# Reading an antibody interface on the UPF0235 protein CJD35_18490

The surface this antibody Fv covers on the bacterial UPF0235 protein CJD35_18490 is a loop of mostly small residues, together with a short helical stretch and the exposed faces of neighbouring strands.

Target: MARPKVSCPPRADILALVDGAGRLPVRVTPNASADAITLATADGILHVRTTATPEGGKANEAVLKLLAAALGQPVSALELLRGSTGRNKIVRVI

Starting Fv: VH: EVQLVESGGGLVQPGGSLKLSCAASGFTFSDHFMNWVRQAPGKGLEWVARILNKDGDYDTYYADSVKDRFTISRDDSKNTAYLQMNNLKTEDTAVYYCARISDDPEDPGFYWGQGTLVTVSS VL: QTVVTQEPSLTVSPGGTVTLTCGSSTGAGARAPQANWVQQKPGQAPRGLIGSAKNRFSGTPARFSGSLLGGKAALTLSGVQPEDEAEYYCLLVYRQRMVFGGGTKLTVL

Co-folded model of the target and the binder:
């Protein structure tokens, strides 16, 4: 009984959204029914759905973990630069 | 109903300057990135500039053809985006569109204004 | 650096099926790009059709479908109508910069 763990795009498509300074715009939907990562390529953003609640950095921590898994990197390689309290965030990836 | 209305186009000589405005309504302007796209007569679409919203620290990006000559800006209190164009060249002649280009499933839509014509000619 | 390639023109009969393609010179592994599609009719502002390769915007007729085919993005029109005669642009975003293709002029005869 094998189920997909998280719906997400290929790593290369995520990296194509990262700007020249290693910054990735992310838009977060907390309290979602499931974790998922999707592209909004015309916006140039990565949309992240998380089951985590919006309170106290829980959604932020969940988002960084999801991104790390999608990129095949440790969480410590990522940094939340902007948007610690909002749905729109900037994450340093590279 | 989403509306974008460009203004400020006109005839200008090479080396001159113009400032374009884009008045937005029908959506939460401060939640969205904004773009300028131009189309020279008889030619295709060319992206010019993008500005992120407050959460994106209003970061800006430019096409190489306009870098260092054009400046995109916004005033969220007026729901308005701007394009300051300096040192204009004849190849900058085009219709300039303001655009909200978003495919975020939470608020998708490509919305364009009617465009404003900039003519750079001696 | 990034070049976005589209067919310059295509012709299709009313009721027919046509596929427009969008290729990118961006080099990582020859993957099909996640294209966005824009329609422009003569004398009009552009109109968004499809975002994120496959997602029709509200108001986009169901006869328009996006896909990823053979290392390219594709826009397929099934059951083409005379009013679909237009120019169609592929739009790619790479590192927060946007690049339009040269456009495909679709003639419906």
């Amino acid at each position: 009984m094998a189920r997909p763990k998280v719906s997400c795009p290929p790593r290369a498509d995520i990296l194509a959204l990262v700007d020249g300074a290693g910054r990735l715009p992310v838009r977060v939907t907390p309290n979602a029914s499931a974790d998922a990562i999707t592209l909004a390529t015309a916006d140039g953003i990565l949309h992240v759905r998380t089951t985590a609640t919006p309170e106290g950095g829980k959604a932020n921590e969940a988002v960084l973990k999801l991104l790390a898994a999608a990129l095949g990197q440790p969480v410590s390689a990522l940094e939340l630069l902007r948007g610690s309290t909002g749905r729109n965030k900037i994450v340093r990836v590279i | 109903e989403v509306q974008l209305v460009e203004s400020g186009g006109g005839l200008v000589q090479p080396g001159g300057s113009l400032k374009l405005s884009c008045a937005a309504s029908g959506f939460t302007f401060s939640d969205h990135f904004m773009n300028w796209v131009r189309q020279a007569p008889g030619k295709g679409l060319e992206w010019v500039a993008r500005i992120l919203n407050k959460d994106g620290d209003y970061d800006t990006y430019y096409a190489d053809s306009v870098k260092d000559r054009f400046t995109i800006s916004r005033d969220d209190s007026k729901n308005t985006a701007y394009l300051q164009m300096n040192n204009l060249k004849t190849e900058d002649t085009a219709v300039y569109y303001c655009a909200r280009i978003s495919d975020d499933p939470e608020d998708p839509g490509f919305y364009w204004g009617q465009g404003t014509l900039v003519t750079v000619s001696s | 650096q990034t070049v976005v390639t589209q067919e310059p023109s295509l012709t299709v009969s009313p009721g027919g099926t046509v596929t427009l393609t969008c290729g990118s010179s961006t080099g990582a592994g020859a993957r099909a790009p996640q294209a966005n599609w824009v329609q422009q009719k003569p004398g009009q502002a552009p109109r968004g059709l499809i975002g994120s390769a496959k997602n029709r915007f509200s108001g986009t007729p169901a006869r328009f479908s996006g896909s990823l085919l053979g290392g390219k993005a594709a826009l397929t029109l099934s059951g083409v109508q005379p009013e679909d005669e237009a120019e169609y642009y592929c739009l790619l975003v790479y590192r927060q910069r946007m690049v339009f293709g040269g456009g495909t002029k679709l003639t419906v005869l």

Every structure and every change in binding described here is a computational prediction, not an experimental observation. Residues are numbered sequentially along each chain, not by an antibody convention.

The target loop runs from L39 to I45 and meets both antibody chains. The light chain also reaches the helix around target D13 and A16, while heavy-chain carboxylates pair with target R23, R27, R49 and R82. Each variant makes one replacement in the running best, which at first is the starting Fv.

## 1. Heavy-chain R50Q

Heavy-chain R50, in CDR-H2, hydrogen-bonds to the backbone of target A42 and D43. Glutamine is still a donor, but shorter and neutral.

Against the target, the R50Q form is predicted to perform far worse than the running best. No reliable bound arrangement emerges, so there are no new contacts to read. Arginine's reach and positive charge probably both matter beside a loop that presents carbonyls and an aspartate.

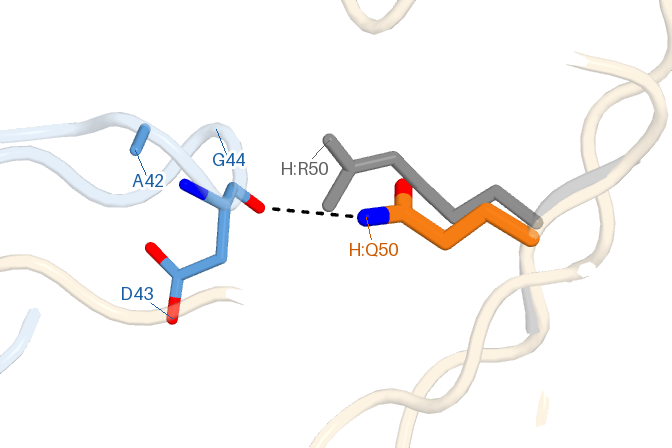
Heavy-chain R50Q, with the old side chain in gray, the new one in orange, and target A42, D43 and G44 in blue. Only one of the repeated predictions is pictured each time, with dashes for its possible hydrogen bonds; the discussion ignores those that don't recur across predictions.

## 2. Light-chain Y94L

Light-chain Y94, in CDR-L3, rests against A16 of the target helix. Leucine trades the aromatic ring for a smaller, branched hydrocarbon.

Relative to the running best, Y94L makes the Fv a roughly equivalent binder in the prediction, and tyrosine stays. Leucine only grazes A16. Heavy-chain R50 also loses its hydrogen bond to target A42, and light-chain Q96 its packing against target G44. Apparently these particular contacts can loosen at little cost.

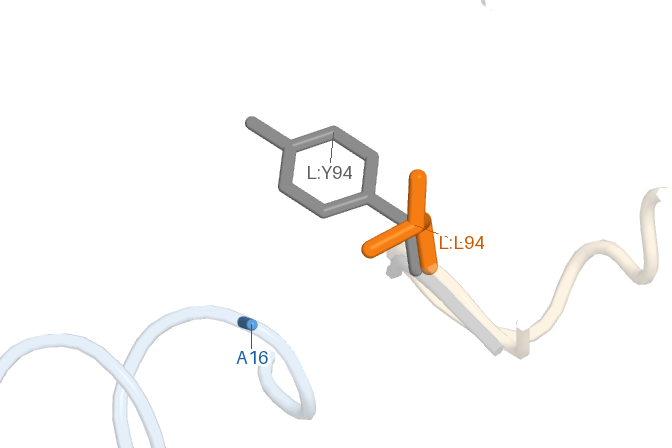
Light-chain Y94L beside target A16.

## 3. Light-chain N36M

Light-chain N36, in CDR-L1, hydrogen-bonds to target T41 and lies against A42. Methionine is longer and lacks the amide.

If N36M is made, binding is expected to be far poorer. The complex can no longer be placed with confidence. My inference is that the replacement removes a polar partner for T41 while crowding a spot where the target loop comes close.

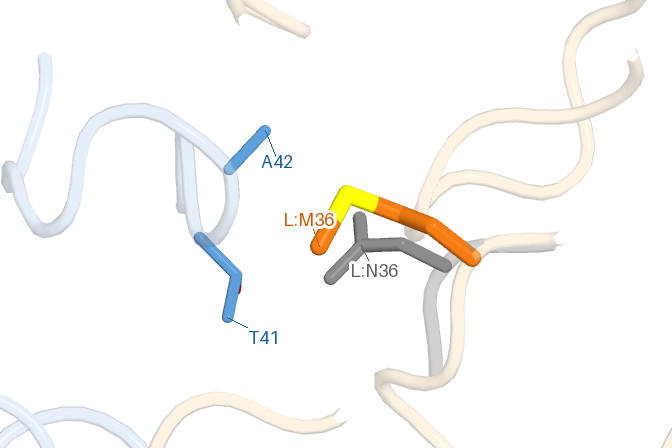
Light-chain N36M with target T41 and A42.

## 4. Light-chain K54T

Light-chain K54, in CDR-L2, has no persistent contact with the target. Threonine shortens the side chain and removes its charge.

It would seem that K54T leaves predicted affinity about where it was, and it is not carried forward. Threonine does not engage the target either. Heavy-chain D104 no longer sits close to the like charge of target D43, but that brings no evident benefit.

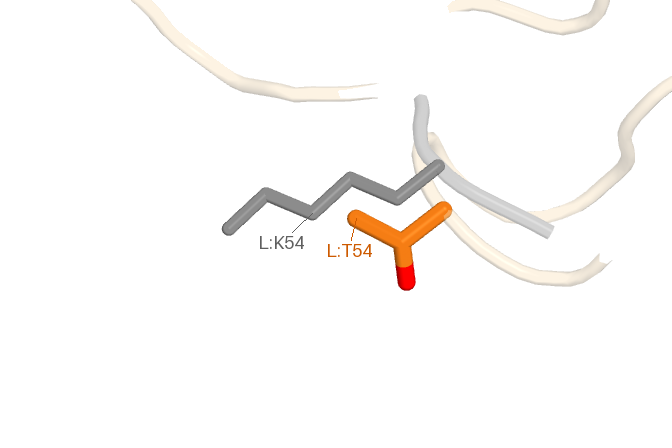
Light-chain K54T, with no target residue near enough to be drawn.

## 5. Heavy-chain F33Y

Heavy-chain F33, in CDR-H1, lays its ring against target D43 and I45. Tyrosine adds a hydroxyl to that ring.

As modelled, F33Y makes the Fv neither appreciably tighter nor looser than the running best, so phenylalanine stays. Tyrosine covers the same residues and finds no hydrogen bond to the target, which suggests that the ring does the work.

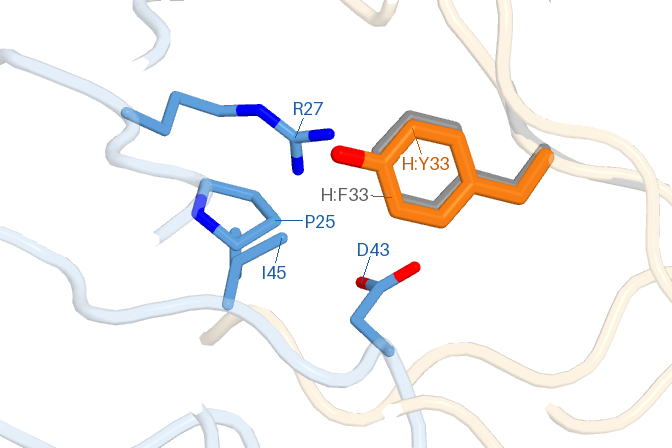
Heavy-chain F33Y among target P25, R27, D43 and I45.

## 6. Heavy-chain R50Y

This variant returns to heavy-chain R50, the donor to the backbone of target A42 and D43, and substitutes a bulky, neutral tyrosine.

The predicted effect of R50Y on binding is strongly unfavorable. As with glutamine, no trustworthy complex results. Neither an amide nor a phenol stands in for arginine, so the site seems to need a positive donor group on a long, flexible arm.

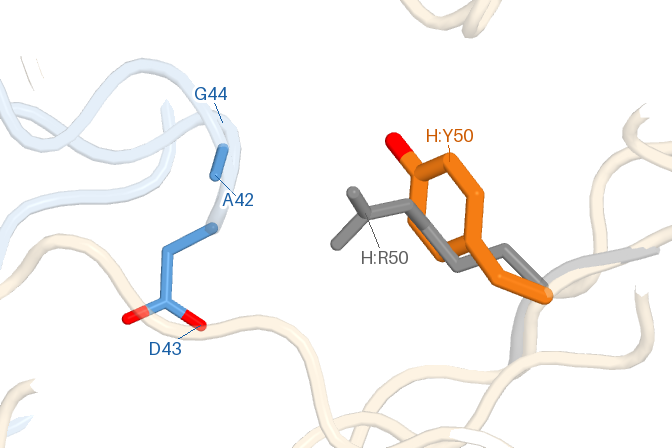
Heavy-chain R50Y, laid onto the earlier design's pose, with target A42, D43 and G44.

## 7. Heavy-chain F33P

Here proline replaces heavy-chain F33, whose ring covers target D43 and I45.

The P33 form is computed to perform far worse against the target than the running best. Its position on the target is too uncertain to interpret. Since tyrosine is tolerated, losing the aromatic surface is a plausible cause, though proline also removes a backbone NH and may distort CDR-H1.

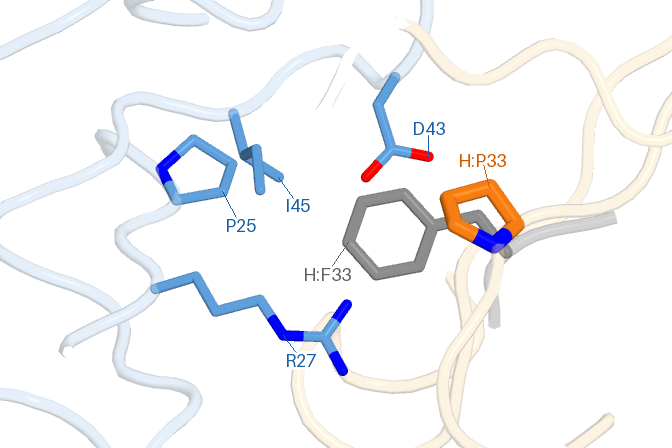
Heavy-chain F33P with target P25, R27, D43 and I45.

## 8. Light-chain Y94W

Light-chain Y94, the neighbour of target A16, now becomes the larger tryptophan.

Relative to the running best, Y94W gives an essentially equivalent predicted binder and is not kept. For all its size, the indole only brushes A16. With leucine and tryptophan both tolerated, this side chain probably contributes little.

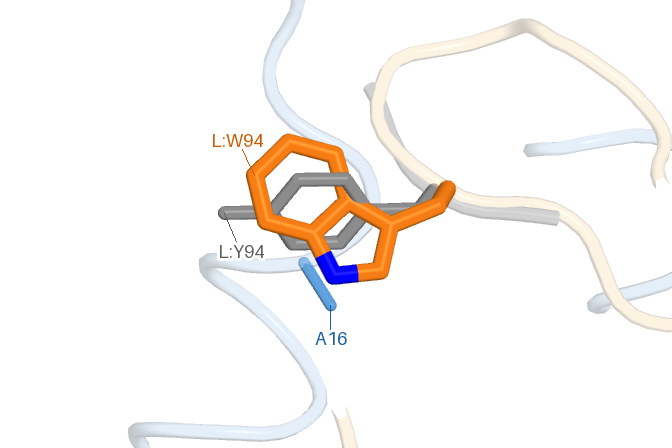
Light-chain Y94W beside target A16.

## 9. Light-chain R31G

Light-chain R31, in CDR-L1, forms a salt bridge with D13 on the target helix. Glycine removes the side chain altogether.

If R31G is made, computed binding is comparable, and the starting Fv remains the running best. Glycine makes no lasting contact, while elsewhere heavy-chain E106 gains a salt bridge to target R87. The new pair may offset the lost one, or the D13 bridge may be worth little, as is common when water competes for the charges.

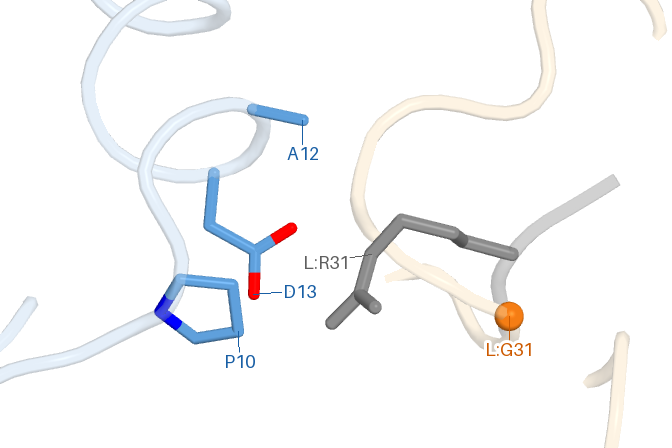
Light-chain R31G with target P10, A12 and D13.

## 10. Heavy-chain F110L

Heavy-chain F110, in CDR-H3, sits against target A42. Leucine keeps the position hydrophobic but changes its size and shape.

F110L would seem to leave predicted affinity far lower. No well-defined complex is available to show why. The flat ring may provide a seat for the small alanine, or brace the base of CDR-H3, in a way that leucine cannot.

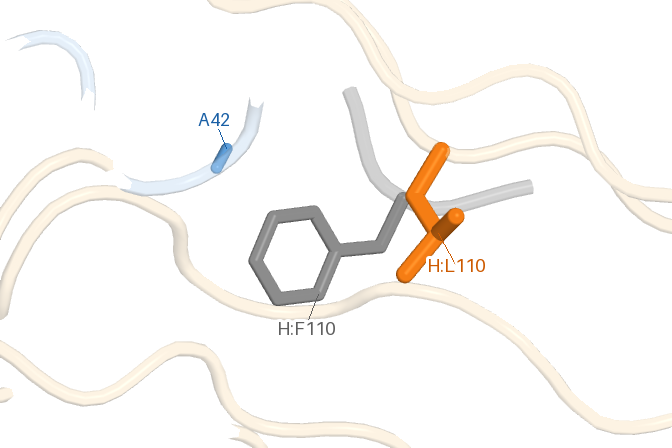
Heavy-chain F110L beside target A42.

## 11. Heavy-chain D103G

Heavy-chain D103, in CDR-H3, touches target A40 and A42 and hydrogen-bonds to the backbone of T41, A42 and D43. Its carboxylate also lies near that of target D43. Glycine leaves only the main chain.

D103G is predicted to make the Fv a tighter binder, and this variant becomes the running best. G103 makes just a backbone hydrogen bond to target D43, but its surroundings adjust. Heavy-chain I101 now meets D43, light-chain V93 meets target G44, and the backbone of heavy-chain K54 bonds to target R82. Heavy-chain D104 is no longer close to D43, while heavy-chain S102 gives up its hydrogen bond to D43 and heavy-chain E106 its contact with target H47.

The likely explanation is that holding one carboxylate against another costs more than the aspartate's hydrogen bonds repay. Glycine's flexibility may also help CDR-H3 settle.

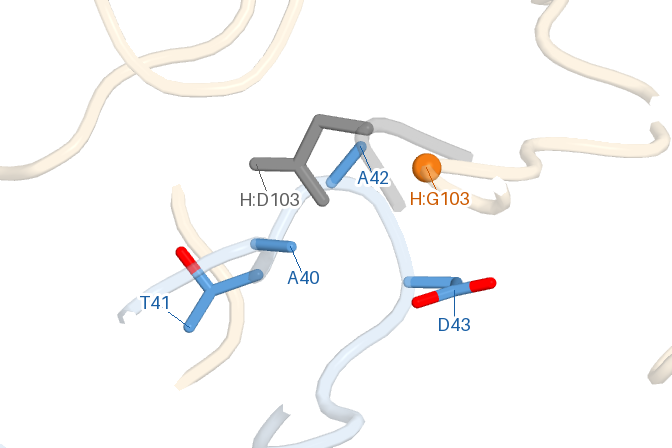
Heavy-chain D103G against target A40, T41, A42 and D43.

## 12. Light-chain R95N

Light-chain R95, in CDR-L3, shares a main-chain hydrogen bond with target A16. Asparagine is shorter and uncharged.

In the new running best, R95N is unfavorable for predicted binding, so arginine stays. The main-chain bond survives, and the contacts do not explain the loss. Longer-range attraction to acidic target residues such as D19 is one possibility.

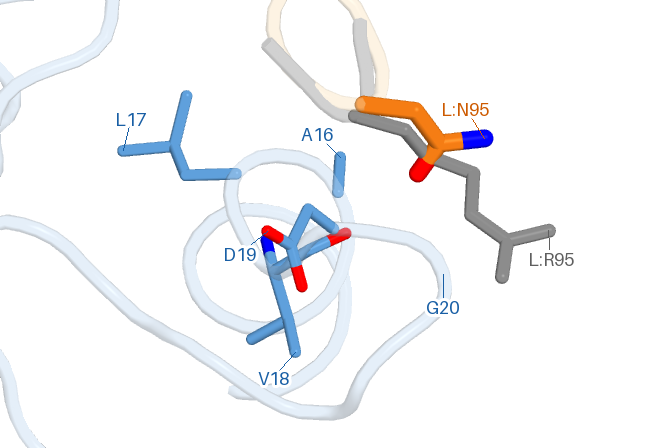
Light-chain R95N alongside target A16, L17, V18, D19 and G20.

## 13. Light-chain R31G

This replacement comes up again, now with heavy-chain G103 in place. In this background light-chain R31 leans on target P10 and A12 as well as pairing with D13.

Against the target, the R31G form is predicted to perform better than the running best, and it is carried forward. Glycine again has no stable target contact, so no new interaction accounts for the gain. Perhaps the arginine fits awkwardly against the helix once CDR-H3 has adjusted. That would explain why removing it is neutral in the starting Fv and helpful here.

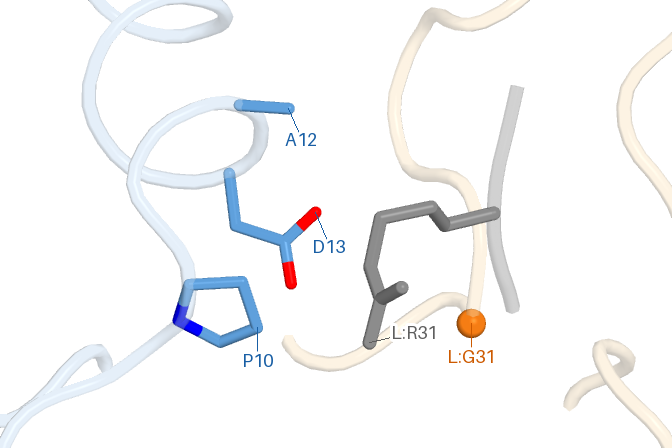
Light-chain R31G near target P10, A12 and D13.

## 14. Light-chain M98W

Light-chain M98, in CDR-L3, makes no consistent contact with the target. Tryptophan brings a large, rigid ring with an NH donor.

Relative to the running best, M98W makes the Fv a far better predicted binder, and it is kept. W98 hydrogen-bonds to target D43, which also gains a salt bridge from heavy-chain R50. Heavy-chain G103 forms a main-chain bond with target T41, and light-chain Q34 reaches target L17. In exchange, target A42 loses its packing with heavy-chain I101 and its backbone bond to light-chain N36, and heavy-chain D104 stops packing against target R27, though their salt bridge remains.

The indole probably fills spare room and helps hold the D43 carboxylate where both chains can satisfy it.

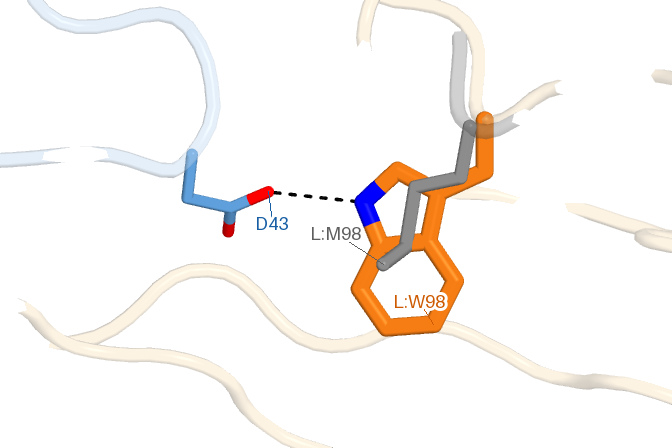
Light-chain M98W beside target D43.

## 15. Heavy-chain D55F

Heavy-chain D55, in CDR-H2, touches and hydrogen-bonds to N88 on a target strand. Phenylalanine puts a nonpolar ring there.

If D55F is made, binding is expected to be poorer, and the running best stands. The ring still touches N88 but cannot make the hydrogen bond, and the main-chain bond between heavy-chain G103 and target T41 is lost too. Packing alone seems a poor substitute for a polar partner at this amide.

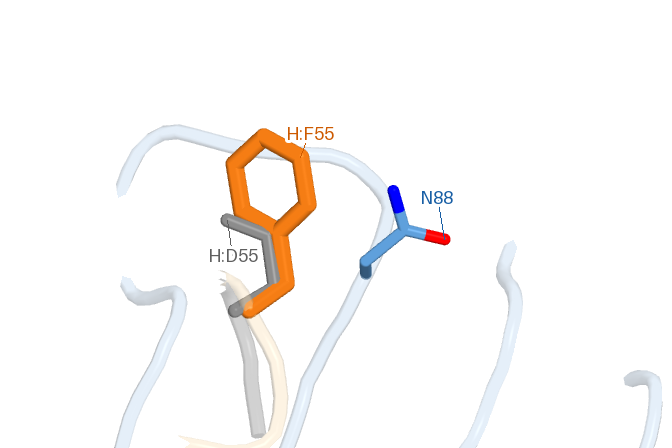
Heavy-chain D55F beside target N88.

## The resulting Fv and what the target asks of it

The best design overall carries heavy-chain D103G with light-chain R31G and M98W. It is predicted to bind far better than the starting Fv, and its interface is modelled with confidence.

Final Fv: VH: EVQLVESGGGLVQPGGSLKLSCAASGFTFSDHFMNWVRQAPGKGLEWVARILNKDGDYDTYYADSVKDRFTISRDDSKNTAYLQMNNLKTEDTAVYYCARISGDPEDPGFYWGQGTLVTVSS VL: QTVVTQEPSLTVSPGGTVTLTCGSSTGAGAGAPQANWVQQKPGQAPRGLIGSAKNRFSGTPARFSGSLLGGKAALTLSGVQPEDEAEYYCLLVYRQRWVFGGGTKLTVL

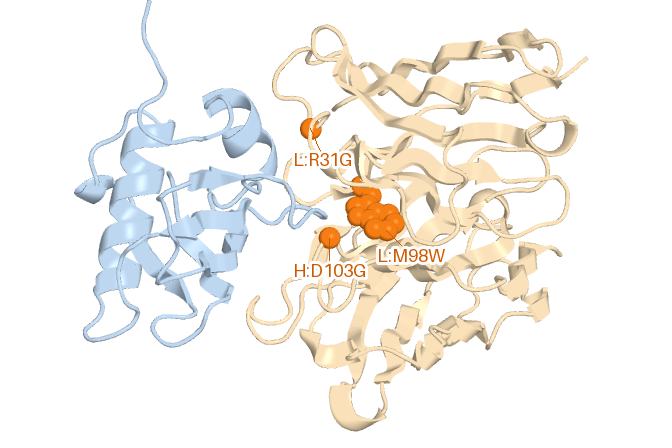
The whole final complex, with the target in pale blue, the Fv in pale orange, and heavy-chain D103G and light-chain R31G and M98W as orange spheres.

The predictions favor a binder organized around the target's L39 to I45 loop, and above all around D43. That aspartate is best served by arginine at heavy-chain 50, tryptophan at light-chain 98, and glycine in place of a competing acid at heavy-chain 103. The loop also favors an aromatic ring, phenylalanine or tyrosine, at heavy-chain 33. Heavy-chain F110 and light-chain N36 are worth keeping, although neither holds a steady target contact in the final complex, so their role may be partly structural.

Farther out, the predictions prefer a hydrogen-bonding aspartate at heavy-chain 55, arginine at light-chain 95 and, once heavy-chain G103 is present, glycine at light-chain 31. Light-chain 54 and 94 tolerate the replacements tried. Light-chain Q34 and Q96 bond to the target backbone, and heavy-chain D57, D59 and D104 pair with target arginines, but no variant tests them.

The predictions argue against a negative charge beside target D43, a neutral residue at heavy-chain 50, proline at heavy-chain 33, leucine at heavy-chain 110, and hydrophobic substitutes for the polar side chains at light-chain 36 and heavy-chain 55.